# Shaping a minibinder for D-amino acid dehydrogenase

Let's begin with a phenylalanine. It sits on a strand of our target, the small subunit of D-amino acid dehydrogenase from Pseudomonadota, and a helical minibinder of 67 residues gathers around its ring. The structures we will discuss are computed, and the effects on binding, however believable, are predictions that have not been measured.

Here is the target: MQAREAVVALGPQSGVIFRKLGYPIPLGIKRGHHLHFDMKDGVRLGHTVVDEEAGYVLAPMVQGVRLSTGIEFASPSAPANRIQLKRAEEIARRLVPQLGQPVEEKPWLGLRPCLPDMRPVIGEAPRHKGLWFNFGHAHHGLTLGPASGRLLAEMMTGAEPFTDPTPYSAERFS

And here is the starting binder: QRRRRRRREERRLREIARKIKRYKRTASPSQRFLYRQLQLDRRNIPSDDEEAVDIFEAWVEYVRRRQ

Modelled complex:
């Protein structure tokens, strides 16, 4: 038995499919890094520090601080940006000399599949009947996943959508 | 070979940076908000992935076309 319909829902990797099929959907992969540090001399950071110019955040944690860098554009397979994180660390040490050592060796890396209007793409591919898209949920994937799945199922079965699907159309980037 | 590719990439990145500067000079308040919100500035231009650069530039053009 042959499948009659297919859904592209590969998160950050969705571009592998739709770009090969000729869709000019500008799915950007925004990545964020963070690393946890202890503090010297029993010092605790009392407030979140946002260094907008240098592009990092120090957030107090129960046992130390979290250093988070700003968002970078990269392919989903690009290696971690250790240079950005190291530069942020160097600047943060000048502002907060009591910043200790990293408590972990590898930084955490989050991948956010984003579109420039911060809306996912949900619906049938305009030039491929039976092909459906459901990707680009940014950092809201767990929150928006059930609703976007419902909307897509309603569209696939011909049921009345619970919300207007027009803002999520792949054609909005044509 | 590698140096020629690197020089070509550096030239492209400089062109994108100049485009961003030009677009921001005449940007509306809503466009300036979007450039900031989406972090579309020269510090964030990807440098090692041609596809990522293409997408970044497409986002810059998206904001320019907004009113």
């Amino acid at each position: 038995m042959q499948a009659r319909e297919a859904v592209v829902a590969l998160g950050p990797q969705s571009g592998v499919i739709f770009r090969k099929l000729g869709y000019p959907i500008p799915l950007g992969i925004k990545r964020g890094h963070h690393l946890h540090f202890d503090m010297k001399d029993g010092v605790r950071l009392g407030h979140t520090v946002v260094d907008e110019e240098a592009g990092y955040v120090l957030a107090p944690m129960v046992q130390g601080v979290r250093l988070s860098t700003g968002i970078e554009f990269a392919s989903p397979s690009a290696p971690a940006n250790r240079i950005q994180l190291k530069r942020a660390e160097e600047i943060a040490r000048r502002l907060v000399p009591q910043l200790g050592q990293p408590v972990e060796e590898k930084p955490w890396l989050g991948l956010r599949p984003c579109l420039p209007d911060m809306r996912p793409v949900i619906g049938e591919a305009p030039r491929h009947k039976g092909l459906w898209f459901n990707f680009g949920h940014a950092h809201h994937g767990l929150t928006l996943g059930p609703a976007s799945g419902r909307l897509l199922a309603e569209m696939m079965t011909g049921a009345e959508p619970f919300t207007d699907p027009t803002p999520y159309s792949a054609e909005r980037f044509s | 070979q590698r140096r020629r590719r690197r020089r070509r990439e550096e030239r492209r990145l400089r062109e994108i940076a100049r485009k961003i500067k030009r677009y921001k000079r005449t940007a509306s308040p809503s466009q300036r908000f979007l450039y900031r919100q989406l972090q579309l500035d020269r510090r964030n231009i990807p440098s090692d992935d041609e596809e990522a650069v293409d997408i970044f530039e497409a986002w810059v053009e998206y904001v320019r076309r907004r009113q």

That phenylalanine is target Phe73, and binder Pro46, Ile55, Phe56 and Trp59 all touch it. Each mutant is built on, and compared with, the best design so far, which we call the template. Substitutions always refer to the binder.

## Glu51→Thr, Ile55→Met and Trp59→Arg

With these substitutions in the third helix, predicted affinity is far lower. In the template, Glu51 forms a salt bridge with target Arg19, and Ile55 rests on target Pro26, Leu27 and Phe73. Trp59 hydrogen-bonds to the target's Pro26 backbone and lies against its Gly28, Lys30, Phe73, Cys114, Leu115 and Pro116. The mutant cannot be placed reliably. Arginine probably suits this largely nonpolar pocket poorly, though any of the changes could contribute.

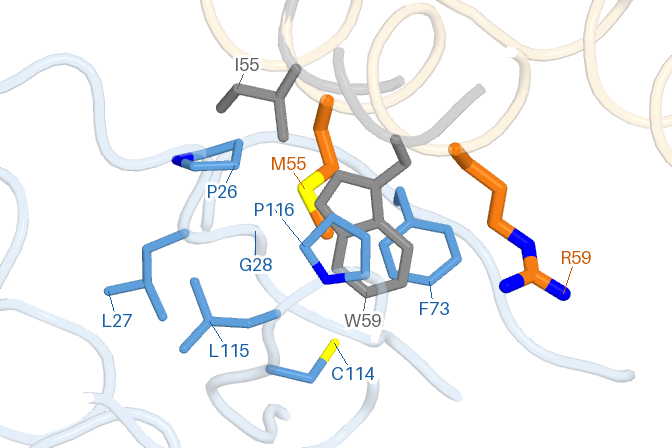
Trp59→Arg and Ile55→Met near target Pro26, Phe73 and Pro116, with old side chains gray, new ones orange and target residues blue. Here and below, any dashes link polar atoms that lie close in one sampled model; the description keeps to bonds found in a majority of the models.

## Arg25→Ala and Val63→Leu

Here predicted affinity is essentially unchanged. Position 25, in the first helix, has no lasting contact with the target either way. In the third helix, the longer Leu63 just grazes target Pro116, apparently too lightly to matter. We keep the template.

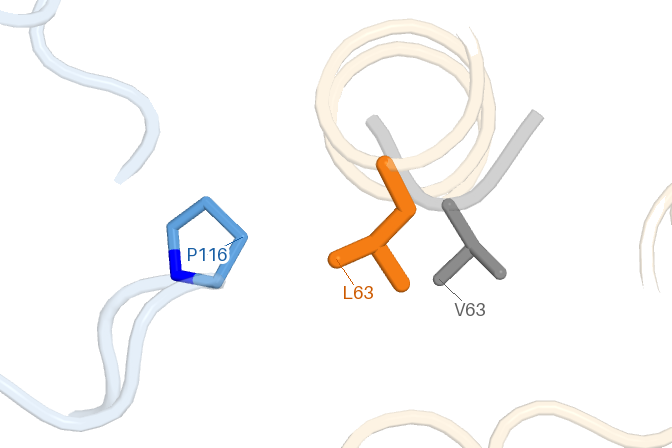
Val63→Leu beside target Pro116.

## Glu51→Leu and Ile55→Leu

This pair is predicted to weaken binding. Leu55 keeps the same partners as isoleucine, but Leu51 cannot pair with target Arg19 and leans on target Ser75 instead. The binder shifts, and its Pro46 leaves target Phe73. Either the missing charge or the altered shape at 55 could be responsible.

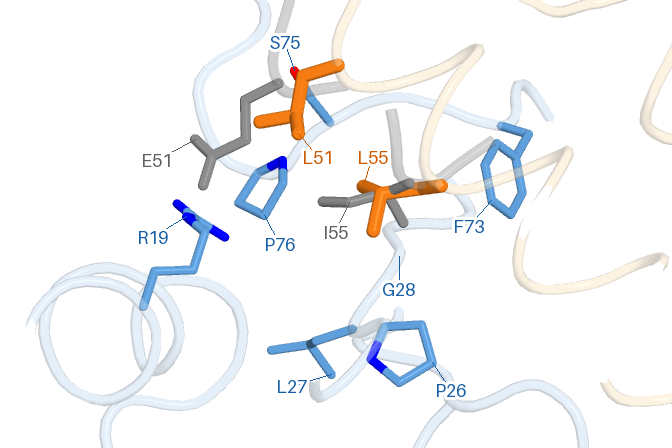
Ile55→Leu and Glu51→Leu with target Arg19, Pro26, Leu27, Phe73 and Ser75.

## Asp49→Pro and Phe56→Val

The mutant is expected to be a much weaker binder. Asp49, in the loop before the third helix, hydrogen-bonds to target Ser75, and proline loses that contact. Val56, on the helix itself, still reaches target Phe73, but offers less surface than an aromatic ring. The binder settles differently, perhaps because both supports are disturbed.

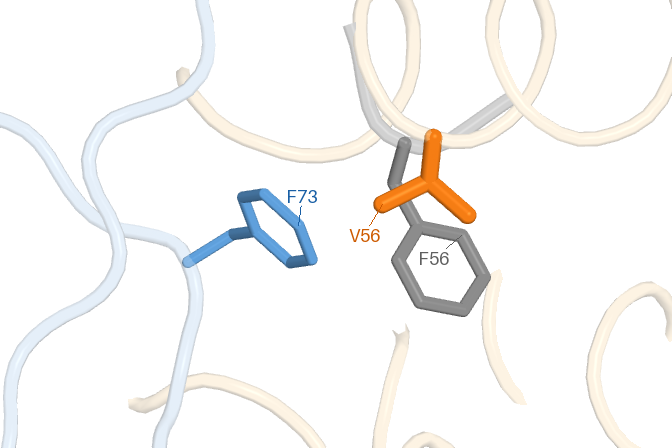
Phe56→Val next to target Phe73.

## Gln37→Glu, Ser47→Asp and Tyr62→Phe

Predicted affinity increases, and this mutant becomes the template. In the third helix, Tyr62 touches target Pro116, whereas Phe62 also reaches target Asp117 and Phe173. Shedding the hydroxyl may let the ring settle more snugly. In the second helix, position 37 trades a glancing contact with target Lys30 for packing against target Met118, while loop position 47 stays out of contact.

Nearby, binder Asn44 gains a backbone-to-backbone hydrogen bond with target Phe73, and binder Ile45 replaces Pro46 against that ring. We cannot divide the credit, and all three substitutions go forward.

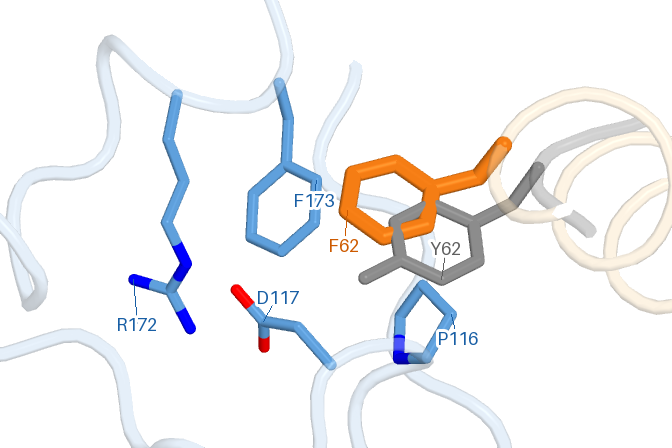
Tyr62→Phe with target Pro116, Asp117, Arg172 and Phe173.

## Leu34→Ile, Gln39→Arg and Glu51→Pro

Together, these are predicted to impair binding severely. Leu34 and Gln39, in the second helix, only brush the target, the former at Pro116 and Met118, the latter at Lys30 and Ile71. No dependable complex emerges for the mutant. Arginine may be repelled by target Lys30, and proline removes the charge that pairs with target Arg19.

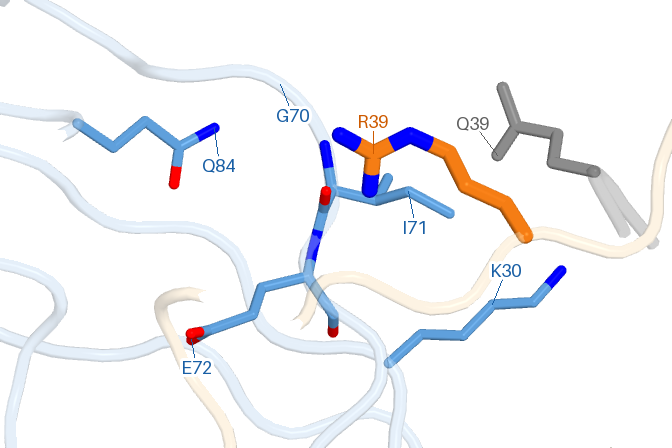
Gln39→Arg, overlaid on the template's pose, near target Lys30, Ile71 and Glu72.

## Ile45→Leu and Asp49→Pro

Predicted affinity decreases sharply with these loop substitutions. In the template, Ile45 lies against target Phe73, and Asp49 hydrogen-bonds to both the side chain and backbone of target Ser75. The mutant's position is uncertain. Proline lacks the carboxylate and restricts the loop, making it a suspect again, though we have not seen it alone.

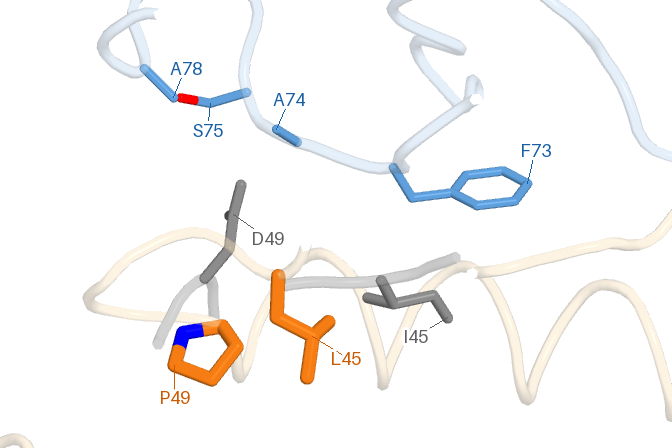
Asp49→Pro and Ile45→Leu near target Phe73, Ala74 and Ser75.

## Glu37→Tyr, Leu38→Tyr and Asn44→Glu

These changes to the second helix are predicted to weaken binding greatly. Tyr37 still meets target Met118. Tyr38 keeps leucine's contacts with target Lys30, Pro116 and Met118, and adds a hydrogen bond to the Pro116 backbone. Glu44, however, bonds to target Gln84 and gives up the backbone pairing with target Phe73. That pairing may be worth more than the new bonds, or the tyrosines may be too bulky.

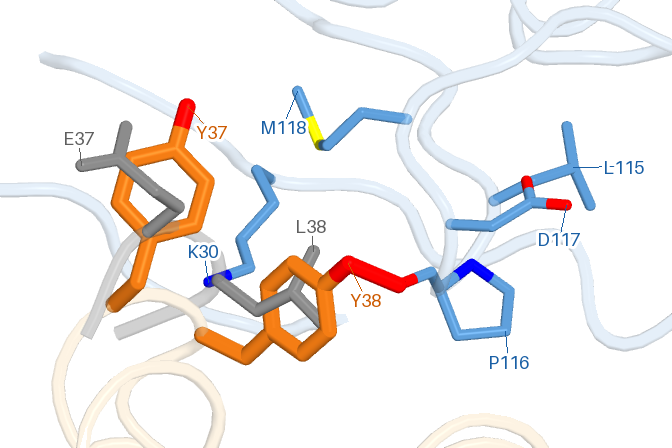
Leu38→Tyr and Glu37→Tyr with target Lys30, Pro116 and Met118.

## Trp59→Glu and Phe62→Trp

We expect a far weaker binder from this pair. The mutant has no convincing placement, so we reason from the template. Glutamate puts a charge where a broad ring covers target Phe73, Leu115 and Pro116, which is probably costly. Tryptophan at 62 may also crowd target Phe173.

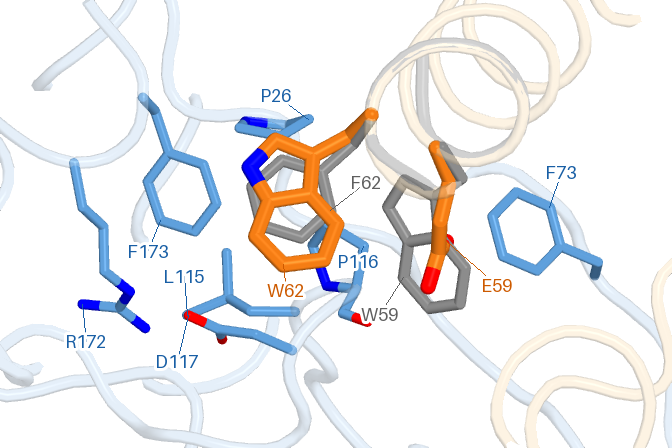
Trp59→Glu and Phe62→Trp, overlaid on the template's pose, near target Phe73, Pro116 and Phe173.

## Leu38→Ile, Ile55→Ala and Phe62→Ile

Predicted affinity is much lower, and the binding geometry is unresolved. All three side chains remain nonpolar, but their shapes change. Alanine is probably too short to span target Pro26, Leu27 and Phe73. Isoleucine branches close to the backbone, and may fit around target Pro116 less well than Leu38 or Phe62.

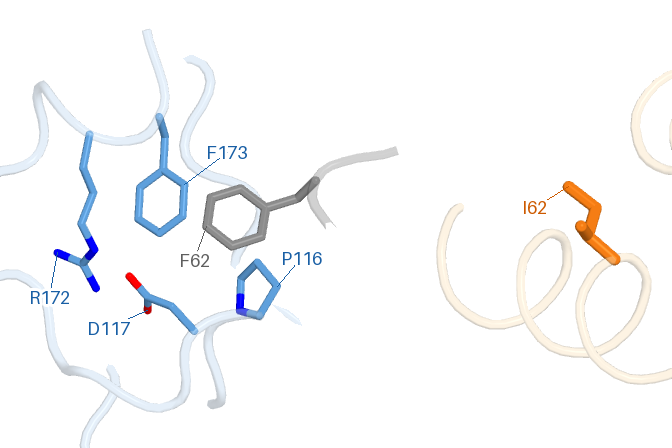
Phe62→Ile, overlaid on the template's pose, near target Pro116, Asp117 and Phe173.

## Glu37→Gln, Asp49→Glu and Trp59→Tyr

This combination is predicted to impair binding heavily, and yields no trustworthy complex. Position 37 simply returns to its starting residue. Glutamate lengthens the side chain that meets target Ser75, and tyrosine lacks the ring NH that tryptophan can offer the backbone of target Pro26. Even chemically similar replacements may miss the geometry.

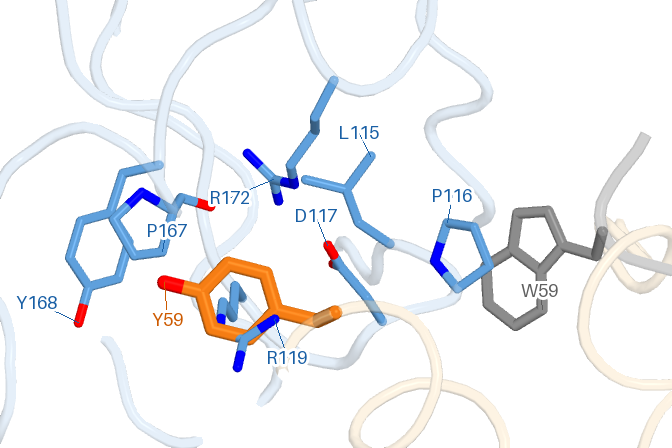
Trp59→Tyr, overlaid on the template's pose, with target Leu115, Pro116, Asp117 and Arg172.

## Glu51→Thr and Trp59→Phe

For this mutant, predicted affinity decreases steeply. Phe59 keeps most of tryptophan's packing, but loses touch with target Lys30 and cannot hydrogen-bond to target Pro26. Thr51 stays against target Ser75, without the salt bridge to target Arg19. Filling the pocket is apparently not enough when both polar links are gone.

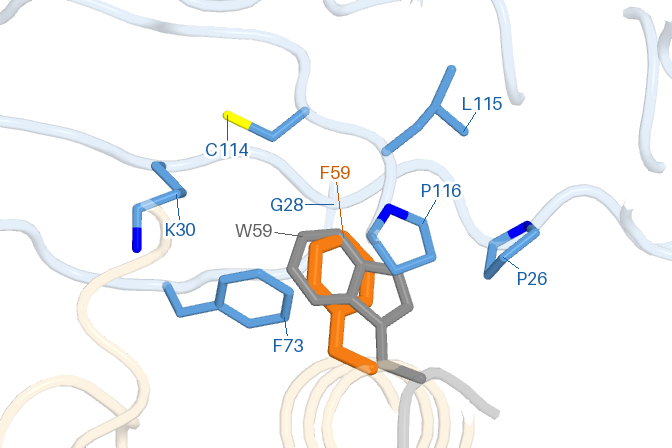
Trp59→Phe among target Pro26, Lys30, Phe73 and Pro116.

## Gln39→Glu and Arg64→His

Predicted affinity stays about level, so the template stands. Neither Glu39 nor His64, near the end of the third helix, holds onto the target. Binder Asp41 gains a salt bridge with target Lys30, while binder Leu38 lets go of target Lys30 and Pro116. These changes may roughly cancel.

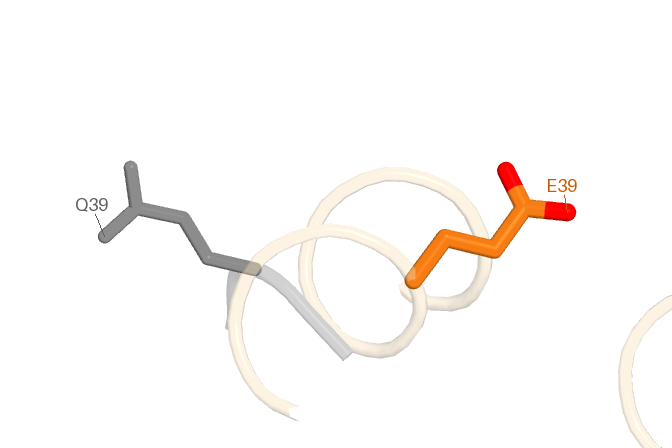
Gln39→Glu, with the template overlaid on the new pose and no target residue close enough to draw.

## Glu37→Arg and Ile55→Lys

The result is expected to be a far weaker binder. Arg37 leaves target Met118 for a hydrogen bond to target His139. Lys55 bonds to the backbone of target Leu27, but gives up isoleucine's packing on target Pro26, Leu27 and Phe73. The new bonds probably cannot repay the lost nonpolar contact, and positive charge may be unwelcome near target Arg19 and Lys30.

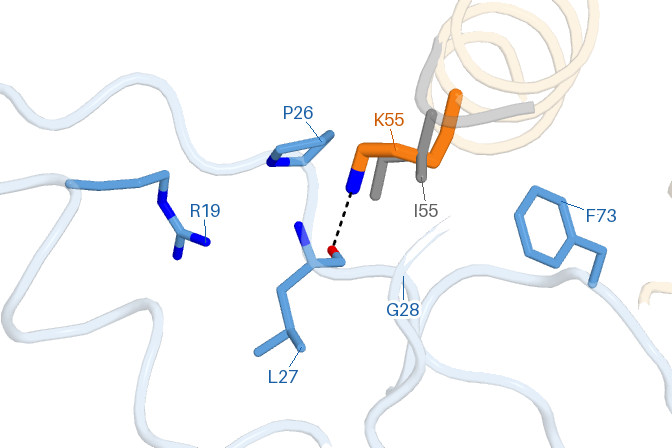
Ile55→Lys with target Arg19, Pro26, Leu27 and Phe73.

## Ile45→Gln and Phe62→Met

These substitutions are predicted to weaken binding drastically, and the mutant finds no reliable seat. Glutamine brings a polar amide to the loop position that covers target Phe73. Flexible methionine replaces the flat ring lying against target Pro116 and Phe173. Either could loosen the packing.

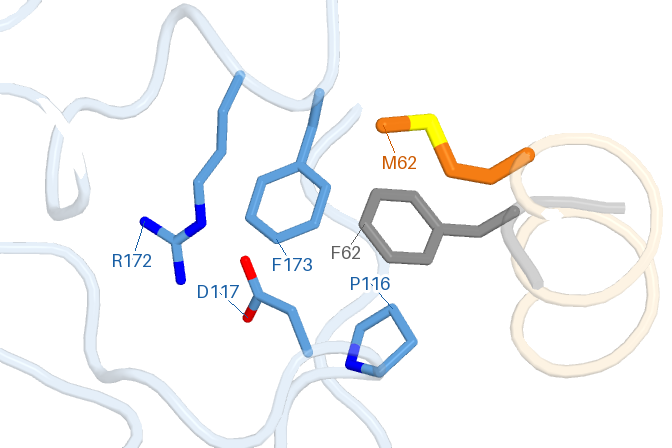
Phe62→Met, overlaid on the template's pose, near target Pro116, Arg172 and Phe173.

## Asn44→Leu, Ile45→Glu and Ala58→Ser

Here predicted affinity is far lower, with no credible arrangement to inspect. Asn44 binds target Phe73 through its backbone, so leucine could act indirectly, by changing the local conformation. Glu45 puts a charge beside that ring, and Ser58 adds polarity where the third helix skims target Pro26. The charge seems the likeliest problem.

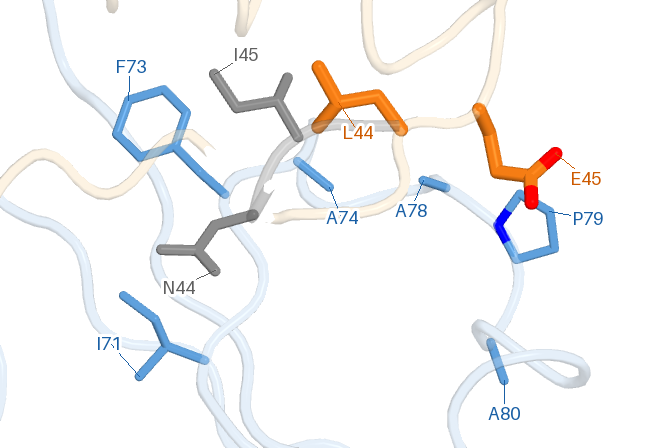
Asn44→Leu and Ile45→Glu, overlaid on the template's pose, near target Ile71, Phe73 and Ala74.

## Ile45→Val and Phe62→Gln

This pair is predicted to impair binding. The smaller Val45 still touches target Phe73. Gln62 keeps target Pro116 and Phe173 and hydrogen-bonds to the latter's backbone, but loses target Asp117. Retaining most partners may explain why the cost is less than in the other mutants that replace Phe62.

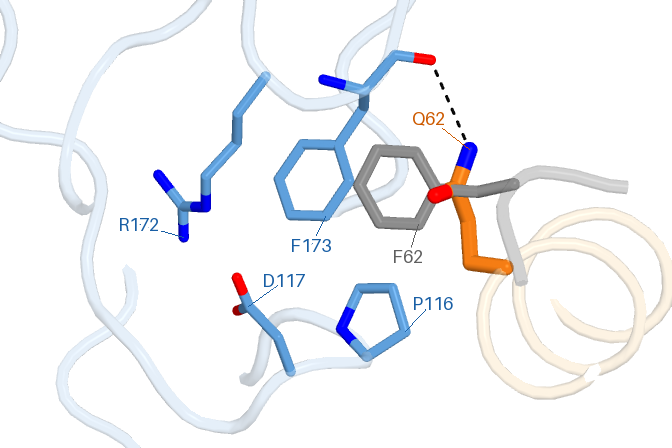
Phe62→Gln with target Pro116, Asp117, Arg172 and Phe173.

## Glu9→Asn and Gln39→Asp

Predicted affinity is higher, and both substitutions are kept. Neither Asn9, in the first helix, nor Asp39 makes lasting contact with the target. Elsewhere, binder Asp41 forms a salt bridge with target Lys30, binder Glu51 hydrogen-bonds to target Ser77, and binder Leu38 releases target Lys30 and Pro116. The same bridge appears in the Glu39 mutant without a predicted gain, so the contacts do not fully explain this result.

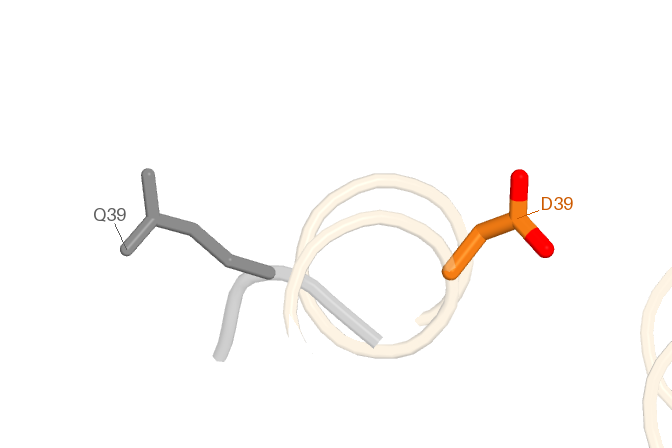
Gln39→Asp, with the template overlaid on the new pose and no target residue close enough to draw.

## What this target wants from a binder

That last mutant is our best design. It carries Glu9→Asn, Gln37→Glu, Gln39→Asp, Ser47→Asp and Tyr62→Phe, and its predicted affinity is far higher than the starting binder's, with a confidently modelled interface.

Here is its sequence: QRRRRRRRNERRLREIARKIKRYKRTASPSQRFLYRELDLDRRNIPDDDEEAVDIFEAWVEFVRRRQ

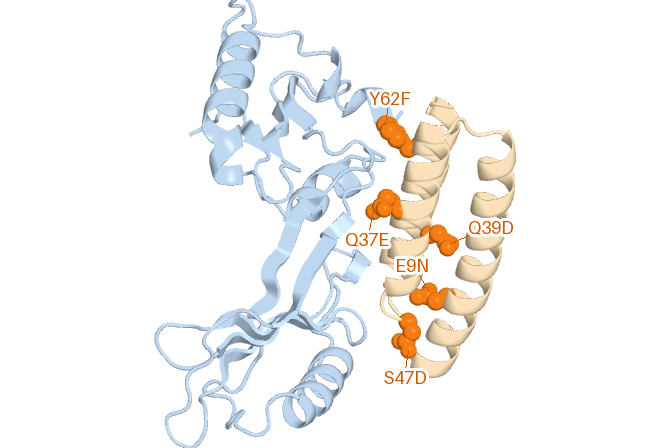
The final complex, with the target pale blue, the binder pale orange and side chains that differ from the start as orange spheres.

The predictions favor a closely fitted nonpolar core. Binder Ile45, Ile55 and Phe56 surround target Phe73. Binder Trp59 supplies both a broad ring and a hydrogen bond to the target's Pro26 backbone, and binder Phe62 extends the packing to target Pro116 and Phe173.

Around that core, they favor acidic side chains: binder Asp41 facing target Lys30, Asp49 facing target Ser75, and Glu51 facing target Arg19 and Ser77. Binder Asn44 adds its backbone pairing with target Phe73.

Since the substitutions come in groups, each individual preference remains an inference. Still, the predictions argue against charge at binder positions 45, 55 and 59, smaller side chains in the core, proline at 49 or 51, and trading fitted packing for an extra hydrogen bond.